This site on the cyanophage baseplate Pam3 plug gp18 domain-containing protein, from Enterobacterales, poses a mixed chemical problem. Its strands carry aromatic and aliphatic side chains, interspersed with charged residues and polar backbone groups. A binder has to cover the greasy parts while leaving the polar ones with partners, either its own atoms or water.

What follows is a ranked series of nanobody variants, each compared with the current lead. Every structure and every judgment about binding here comes from computation, not experiment. Residues are numbered sequentially along each chain rather than by an antibody scheme.

Target sequence: MMATLYRLAVSSDPYQTMKVTVGDTKYQLSLRYNPVPTGGQWLVDITDAGISKALISGYALVCGVPVLKRTRLPFWLYLYDSSGNALNPFGGSDMGSRCILYLMDRSDDSD

Starting nanobody: EVQLLESGGGEVQPGGSLRLSCAASGFTISGSLMSWYRQAPGKQREWVSTILFRDFKLYAESVKGRFTISRDNAKNTLYLQMSSLRAEDTAVYYCAKRDILDYGSGRPPPDYWGQGTLVTVKP

Co-folded model of the target and the binder:
């Protein structure tokens, strides 16, 4: 079965959370901006919301490659740079405008 | 109106190669999620390959290393280059366009399919 691709509603807020249901599990995705590295860095944390269990902490969100694809999660993330240059989101308004976050739902994938 | 027209199917010996084409009209292929599926007689349709965005490509494990998905944006055409073909690759091959959904929209995903092109790998 082909995985379903969704666009997630994200903004430039340096701390933002959302809940997504994949299969029978509700996840909380938390995005946070770390300004300390040169140019800044966006990170994602993933929690199983039903049992409040942290699954992934501080995973870098970079453009142009699947994020979380090699985890056991039934989804991965893809951050798309609409300029076409695979430039990571830095501070300011990059997240949610130039950079668009997608979720690939793989809960129906069979091996 | 969205239309997808597959071509390039035929009979081939084991180990042979074919290139399938999917001519698209009614939309711009470069901005779309495009996939190949196949359906063998008596089996459910199975996913083969997807091309995302500019050039990120995904393959089913059964075809990885043997099939290559690509597209020509100027011709608005999707391709599947198949090599090292095996009897189990015999199927009708379908081109598909899937819309990207806003999460939480409540809309069912619309799917657009071609009529298919038959690939037969001789025993």

## Design 1: Phe56Leu

Phe56Leu, in CDR2, improves the modelled interface. The phenylalanine rests against target Pro66 and Tyr78, and leucine keeps both while also reaching target Trp76, so it probably fits this hydrophobic patch better than a flat ring. Elsewhere, binder Tyr37 picks up target Met1, and binder Phe53 picks up target Leu5. This design becomes the current lead.

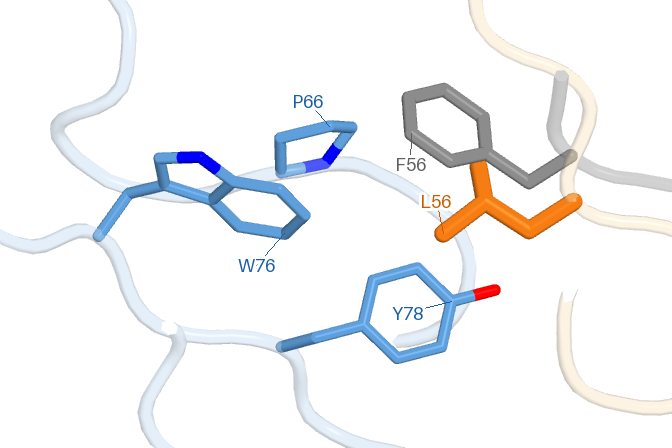
Phe56Leu beside target Pro66, Trp76 and Tyr78, with the old side chain gray, the new one orange and target residues blue. In every panel, a dashed line is a polar contact in that particular model; a bond that most other predictions lack is treated as absent in the text.

## Design 2: Leu101Arg

With Leu101Arg in CDR3, the modelled interaction is about the same. Both residues hydrogen-bond through their backbone to that of target Leu5 and Arg7, and both lie against target Tyr6. Arginine's long aliphatic stem, plausibly standing in for leucine, may explain the tolerance. The arginine also touches target Thr4, but some contacts elsewhere drop out. Leu101 stays.

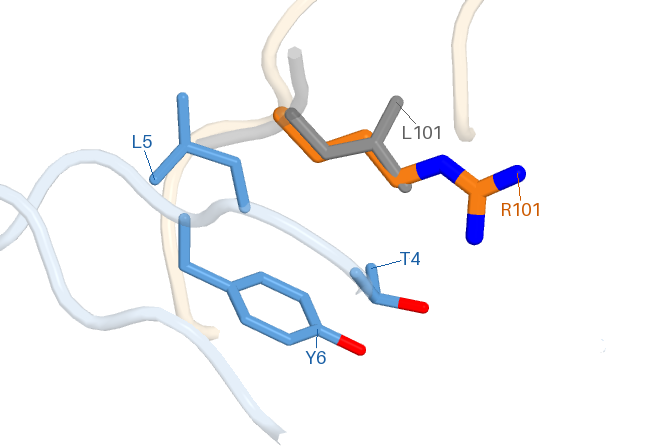
Leu101Arg with target Thr4, Leu5 and Tyr6.

## Design 3: Arg98Trp

The modelled interface deteriorates sharply with Arg98Trp in CDR3. Arginine lies along target Met2 and Ala3, hydrogen-bonding to their backbone and to target Thr4. The variant cannot be placed reliably, perhaps because a rigid indole cannot reproduce that network. The current lead keeps Arg98.

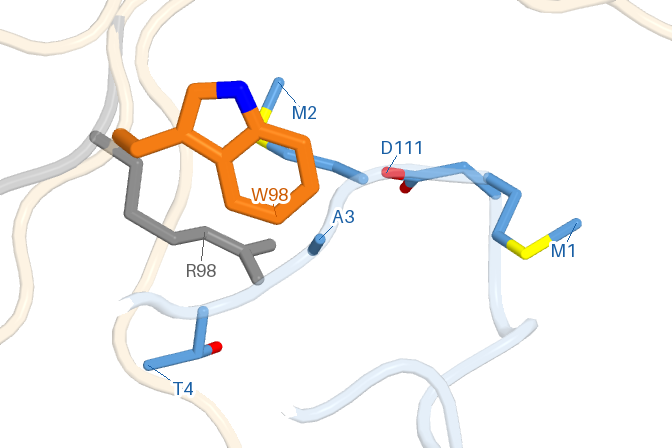
Arg98Trp, overlaid on the earlier pose, with target Met1 to Thr4 and Asp111.

## Design 4: Phe53Leu

Phe53Leu, in CDR2, makes the modelled interaction much weaker and is dropped. The phenylalanine sits among target Leu5, Tyr78, Tyr80 and Tyr102. No dependable binding mode emerges for the leucine variant, which suggests that hydrophobicity alone does not satisfy this aromatic cluster.

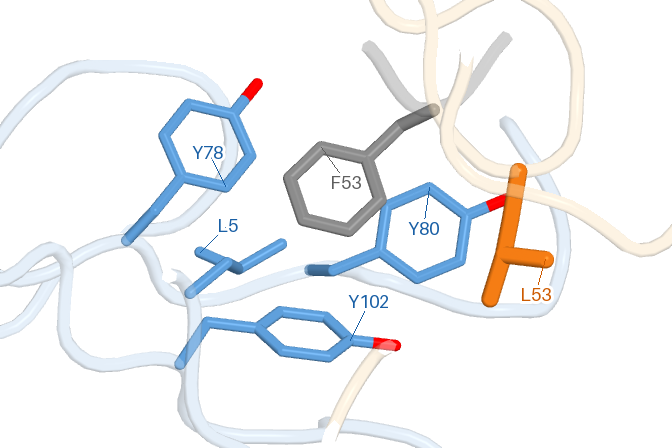
Phe53Leu among target Leu5, Tyr78, Tyr80 and Tyr102.

## Design 5: Asp102Gln

Asp102Gln, in CDR3, leaves the modelled interface essentially level. A salt bridge to target Arg7 gives way to simple packing on that residue, and binder Tyr37 loses target Met1. The charge pair seems to add little, as is common when water competes for the charges. Asp102 remains.

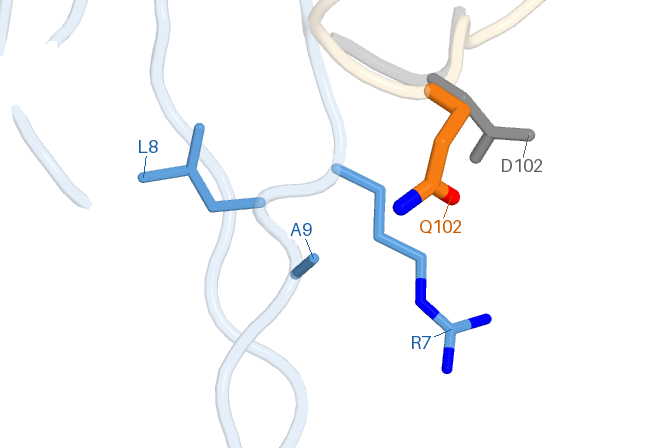
Asp102Gln next to target Arg7, Leu8 and Ala9.

## Design 6: Leu33Asn

After Leu33Asn in CDR1, the modelled interaction gets far weaker, so the mutation is discarded. Leucine makes a nonpolar contact with target Leu5, whereas the variant has no trustworthy pose to inspect. One possible cost is burying an amide without suitable hydrogen-bond partners.

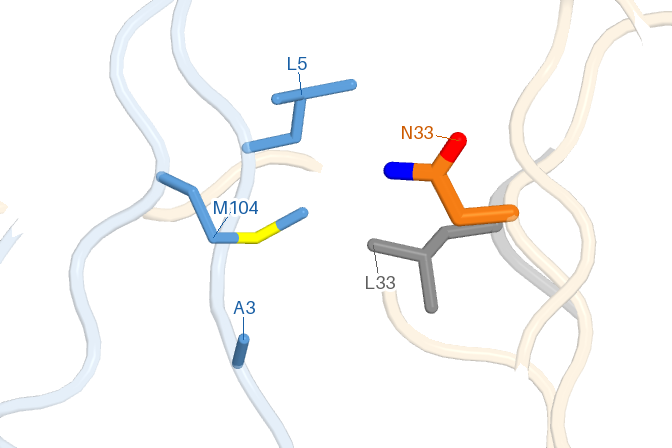
Leu33Asn, overlaid on the earlier pose, with target Ala3, Leu5 and Met104.

## Design 7: Pro110Arg

The modelled interface improves with Pro110Arg in CDR3. Neither residue touches the target consistently, so the contacts do not explain the gain. Replacing proline could change the loop's preferred shape, but that is conjecture. Arg110 joins Leu56 in the current lead.

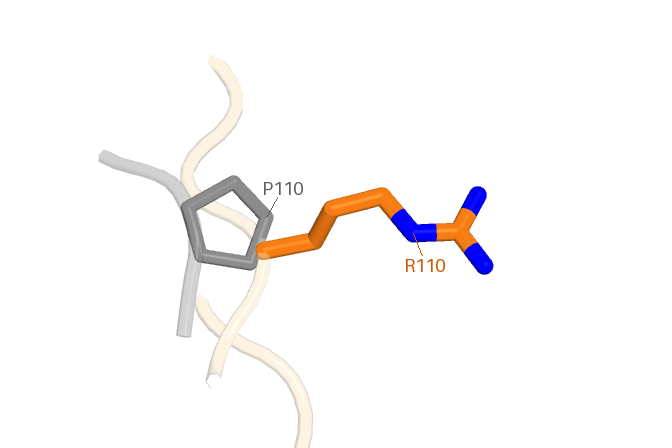
Pro110Arg, with no target residue near enough to draw.

## Design 8: Leu58Trp

Leu58Trp, in CDR2, makes no real difference to the modelled interaction. Tryptophan keeps leucine's contact with target Trp76 and extends to target Met104, but binder Phe53 loses target Leu5. The gain and loss may cancel, and Leu58 stays.

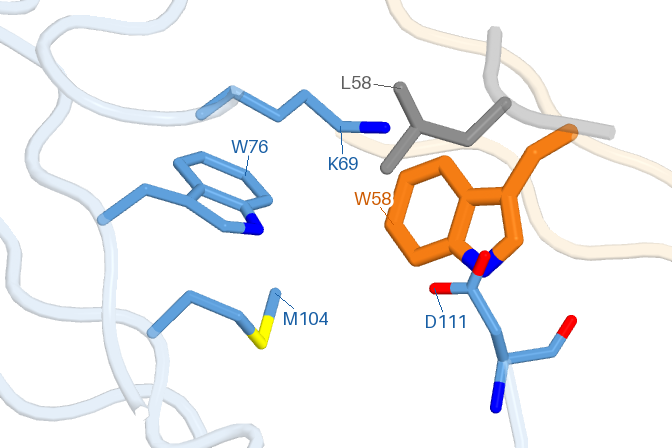
Leu58Trp with target Lys69, Trp76, Met104 and Asp111.

## Design 9: Leu33Thr

The modelled interface holds steady with Leu33Thr, which is not carried forward. Threonine only grazes target Leu5, and binder Arg98 loses its hydrogen bond to the backbone of target Ala3. Leucine's packing therefore looks dispensable, and asparagine's problem is more likely its particular shape and amide than polarity as such.

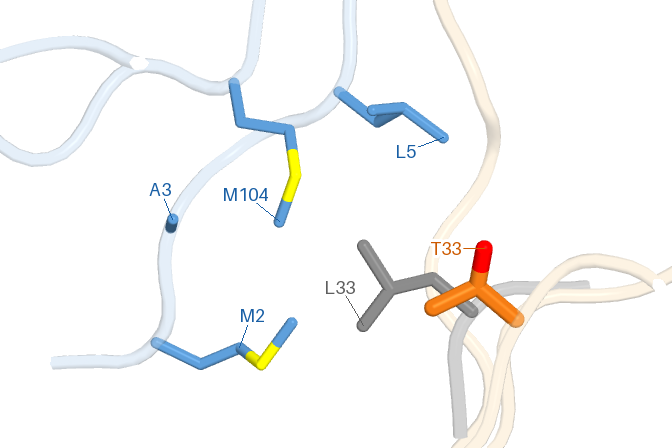
Leu33Thr near target Met2, Ala3, Leu5 and Met104.

## Design 10: Phe53Ile

With Phe53Ile, the modelled interface deteriorates badly. Isoleucine holds on to target Tyr80 and Tyr102 but loses Leu5 and Tyr78. New contacts from binder Arg54 to target Tyr80 and from binder Leu58 to target Met104 do not compensate. The branched chain apparently cannot span the cluster, and Phe53 is retained.

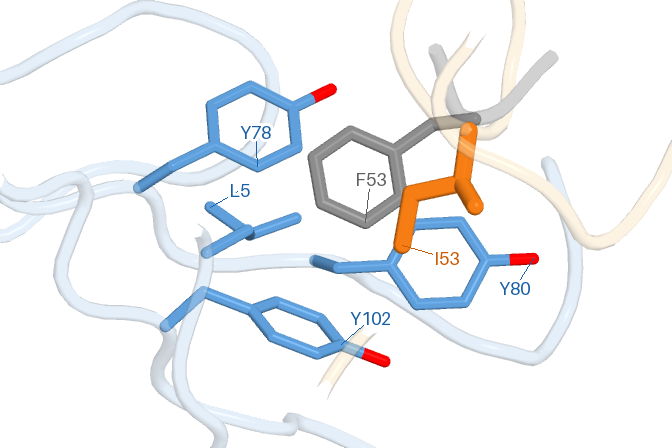
Phe53Ile among target Leu5, Tyr78, Tyr80 and Tyr102.

## Design 11: Leu58Met

Leu58Met leaves the modelled interaction about where it was, and the current lead stands. Methionine rests on target Trp76 as leucine does, while binder Trp113 loses target Met2. Position 58 appears to accept hydrophobic side chains of quite different shapes.

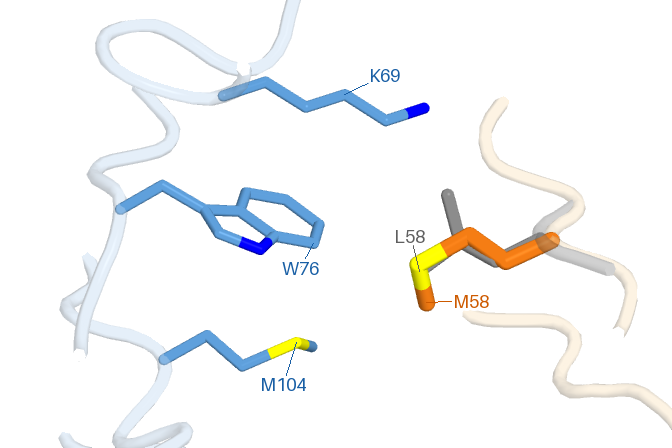
Leu58Met beside target Lys69, Trp76 and Met104.

## Design 12: Phe53Val

The modelled interaction gets weaker with Phe53Val, so it is set aside. Of the ring's partners, valine reaches only target Tyr80. That again points to a need for a broad aromatic face, although the contacts do not explain why valine costs less than leucine or isoleucine.

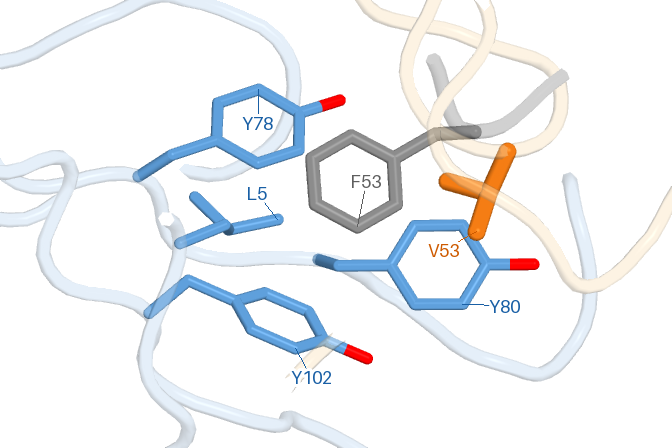
Phe53Val among target Leu5, Tyr78, Tyr80 and Tyr102.

## Design 13: Leu52Glu

Leu52Glu, in CDR2, causes the modelled interface to deteriorate. Leucine sits against target Leu5 in the current lead, while glutamate merely brushes target Met104. Target Met2 gains binder Trp47 but loses binder Trp113, and binder Arg98 no longer hydrogen-bonds to target Thr4. A carboxylate is probably costly in these nonpolar surroundings, and Leu52 stays.

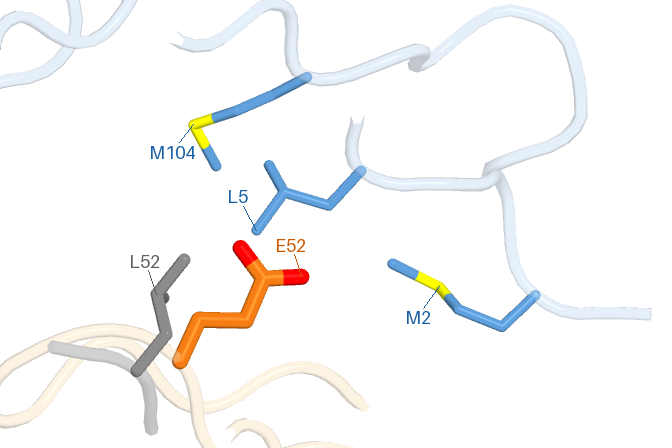
Leu52Glu with target Met2, Leu5 and Met104.

## Design 14: Leu56Ile

Leu56Ile gives a weaker modelled interaction and is not kept. Isoleucine retains target Tyr78 but lets go of Pro66 and Trp76. The two side chains are isomers, so the likely cause is shape: branching next to the backbone changes what the side chain can reach.

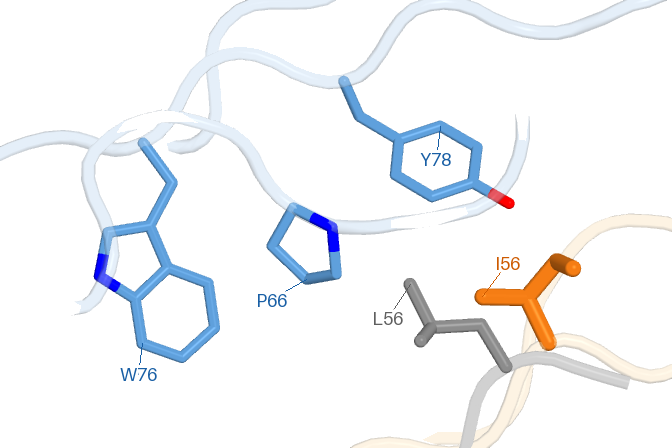
Leu56Ile beside target Pro66, Trp76 and Tyr78.

## Design 15: Leu33Tyr

With Leu33Tyr, the modelled interface improves greatly. Tyrosine keeps target Leu5, adds packing on target Met2 and Ala3, and hydrogen-bonds to the Ala3 backbone. Binder Arg98 gives up its own bond to that backbone, and binder Leu52 loses target Leu5.

The ring plausibly covers more of the target's N-terminus while carrying a polar group farther than asparagine or threonine can. This design becomes the current lead.

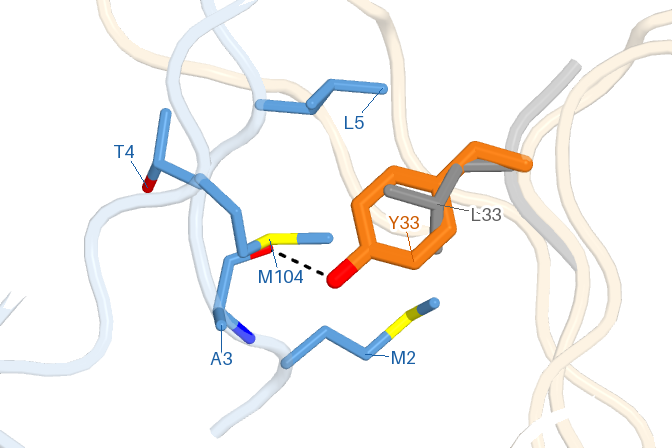
Leu33Tyr with target Met2 to Leu5 and Met104.

## Design 16: Leu101Ser

The modelled interaction gets much weaker with Leu101Ser. Leucine covers target Thr4 and Tyr6 while pairing its backbone with target Leu5 and Arg7, and the serine variant yields no convincing pose. Since arginine is tolerated in an earlier lead, the pairing may need a side chain long enough to pack alongside it. Leu101 remains.

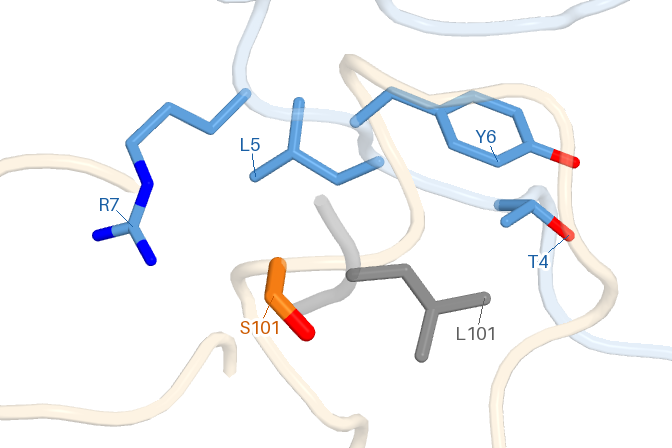
Leu101Ser, overlaid on the earlier pose, with target Thr4 to Arg7.

## Design 17: Leu56Phe

Leu56Phe restores the starting residue, and the modelled interface deteriorates. Phenylalanine again touches target Pro66 and Tyr78 but misses Trp76. The preference for leucine thus persists with binder Tyr33 and Arg110 in place, and Leu56 is kept.

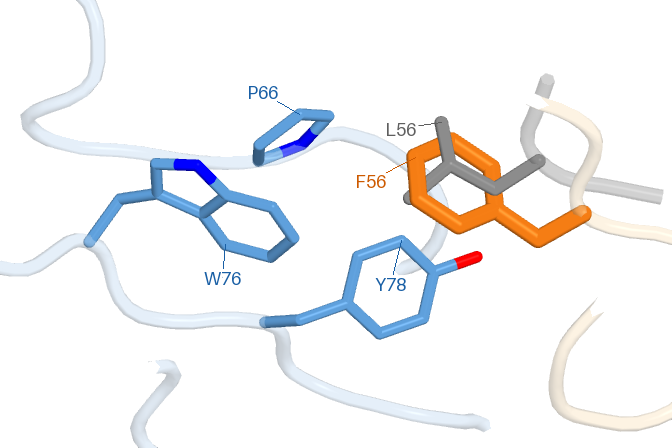
Leu56Phe beside target Pro66, Trp76 and Tyr78.

## What the predictions favor

The best overall is design 15, carrying Leu33Tyr + Phe56Leu + Pro110Arg. Its interface is confidently predicted, and its modelled interaction is far stronger than that of the start.

Final sequence: EVQLLESGGGEVQPGGSLRLSCAASGFTISGSYMSWYRQAPGKQREWVSTILFRDLKLYAESVKGRFTISRDNAKNTLYLQMSSLRAEDTAVYYCAKRDILDYGSGRPPRDYWGQGTLVTVKP

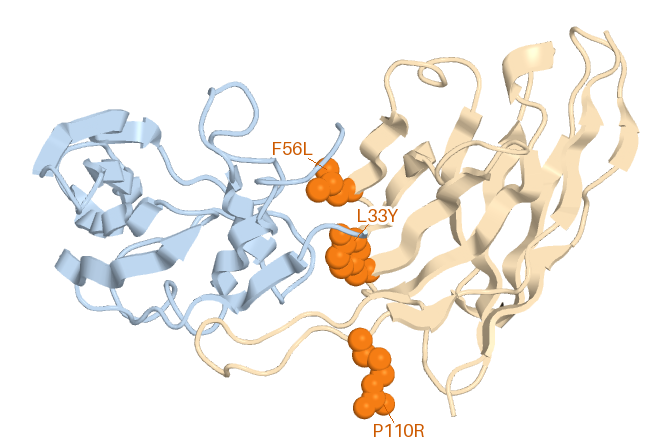
The final complex, with the target pale blue, the binder pale orange and the side chains that differ from the start as orange spheres.

On the target's hydrophobic face, the predictions favor closely matched shapes from CDR2. That means an aromatic Phe53 in the tyrosine cluster and a Leu56 that spans target Pro66, Trp76 and Tyr78. Binder position 52 does better with leucine than glutamate, while 58 accepts leucine, methionine or tryptophan.

At the target's N-terminus, they favor long side chains that both pack and hydrogen-bond, namely binder Tyr33 and Arg98. Along the adjoining target strand, binder Leu101 and Tyr103 supply backbone pairing, and position 101 appears to need a substantial side chain as well. The charge at binder position 102 looks optional, and Arg110 is preferred to proline for reasons the contacts leave open.

The binder changes to avoid, by these predictions, are aliphatic replacements at 53, isoleucine or phenylalanine at 56, glutamate at 52, asparagine at 33, tryptophan at 98 and serine at 101.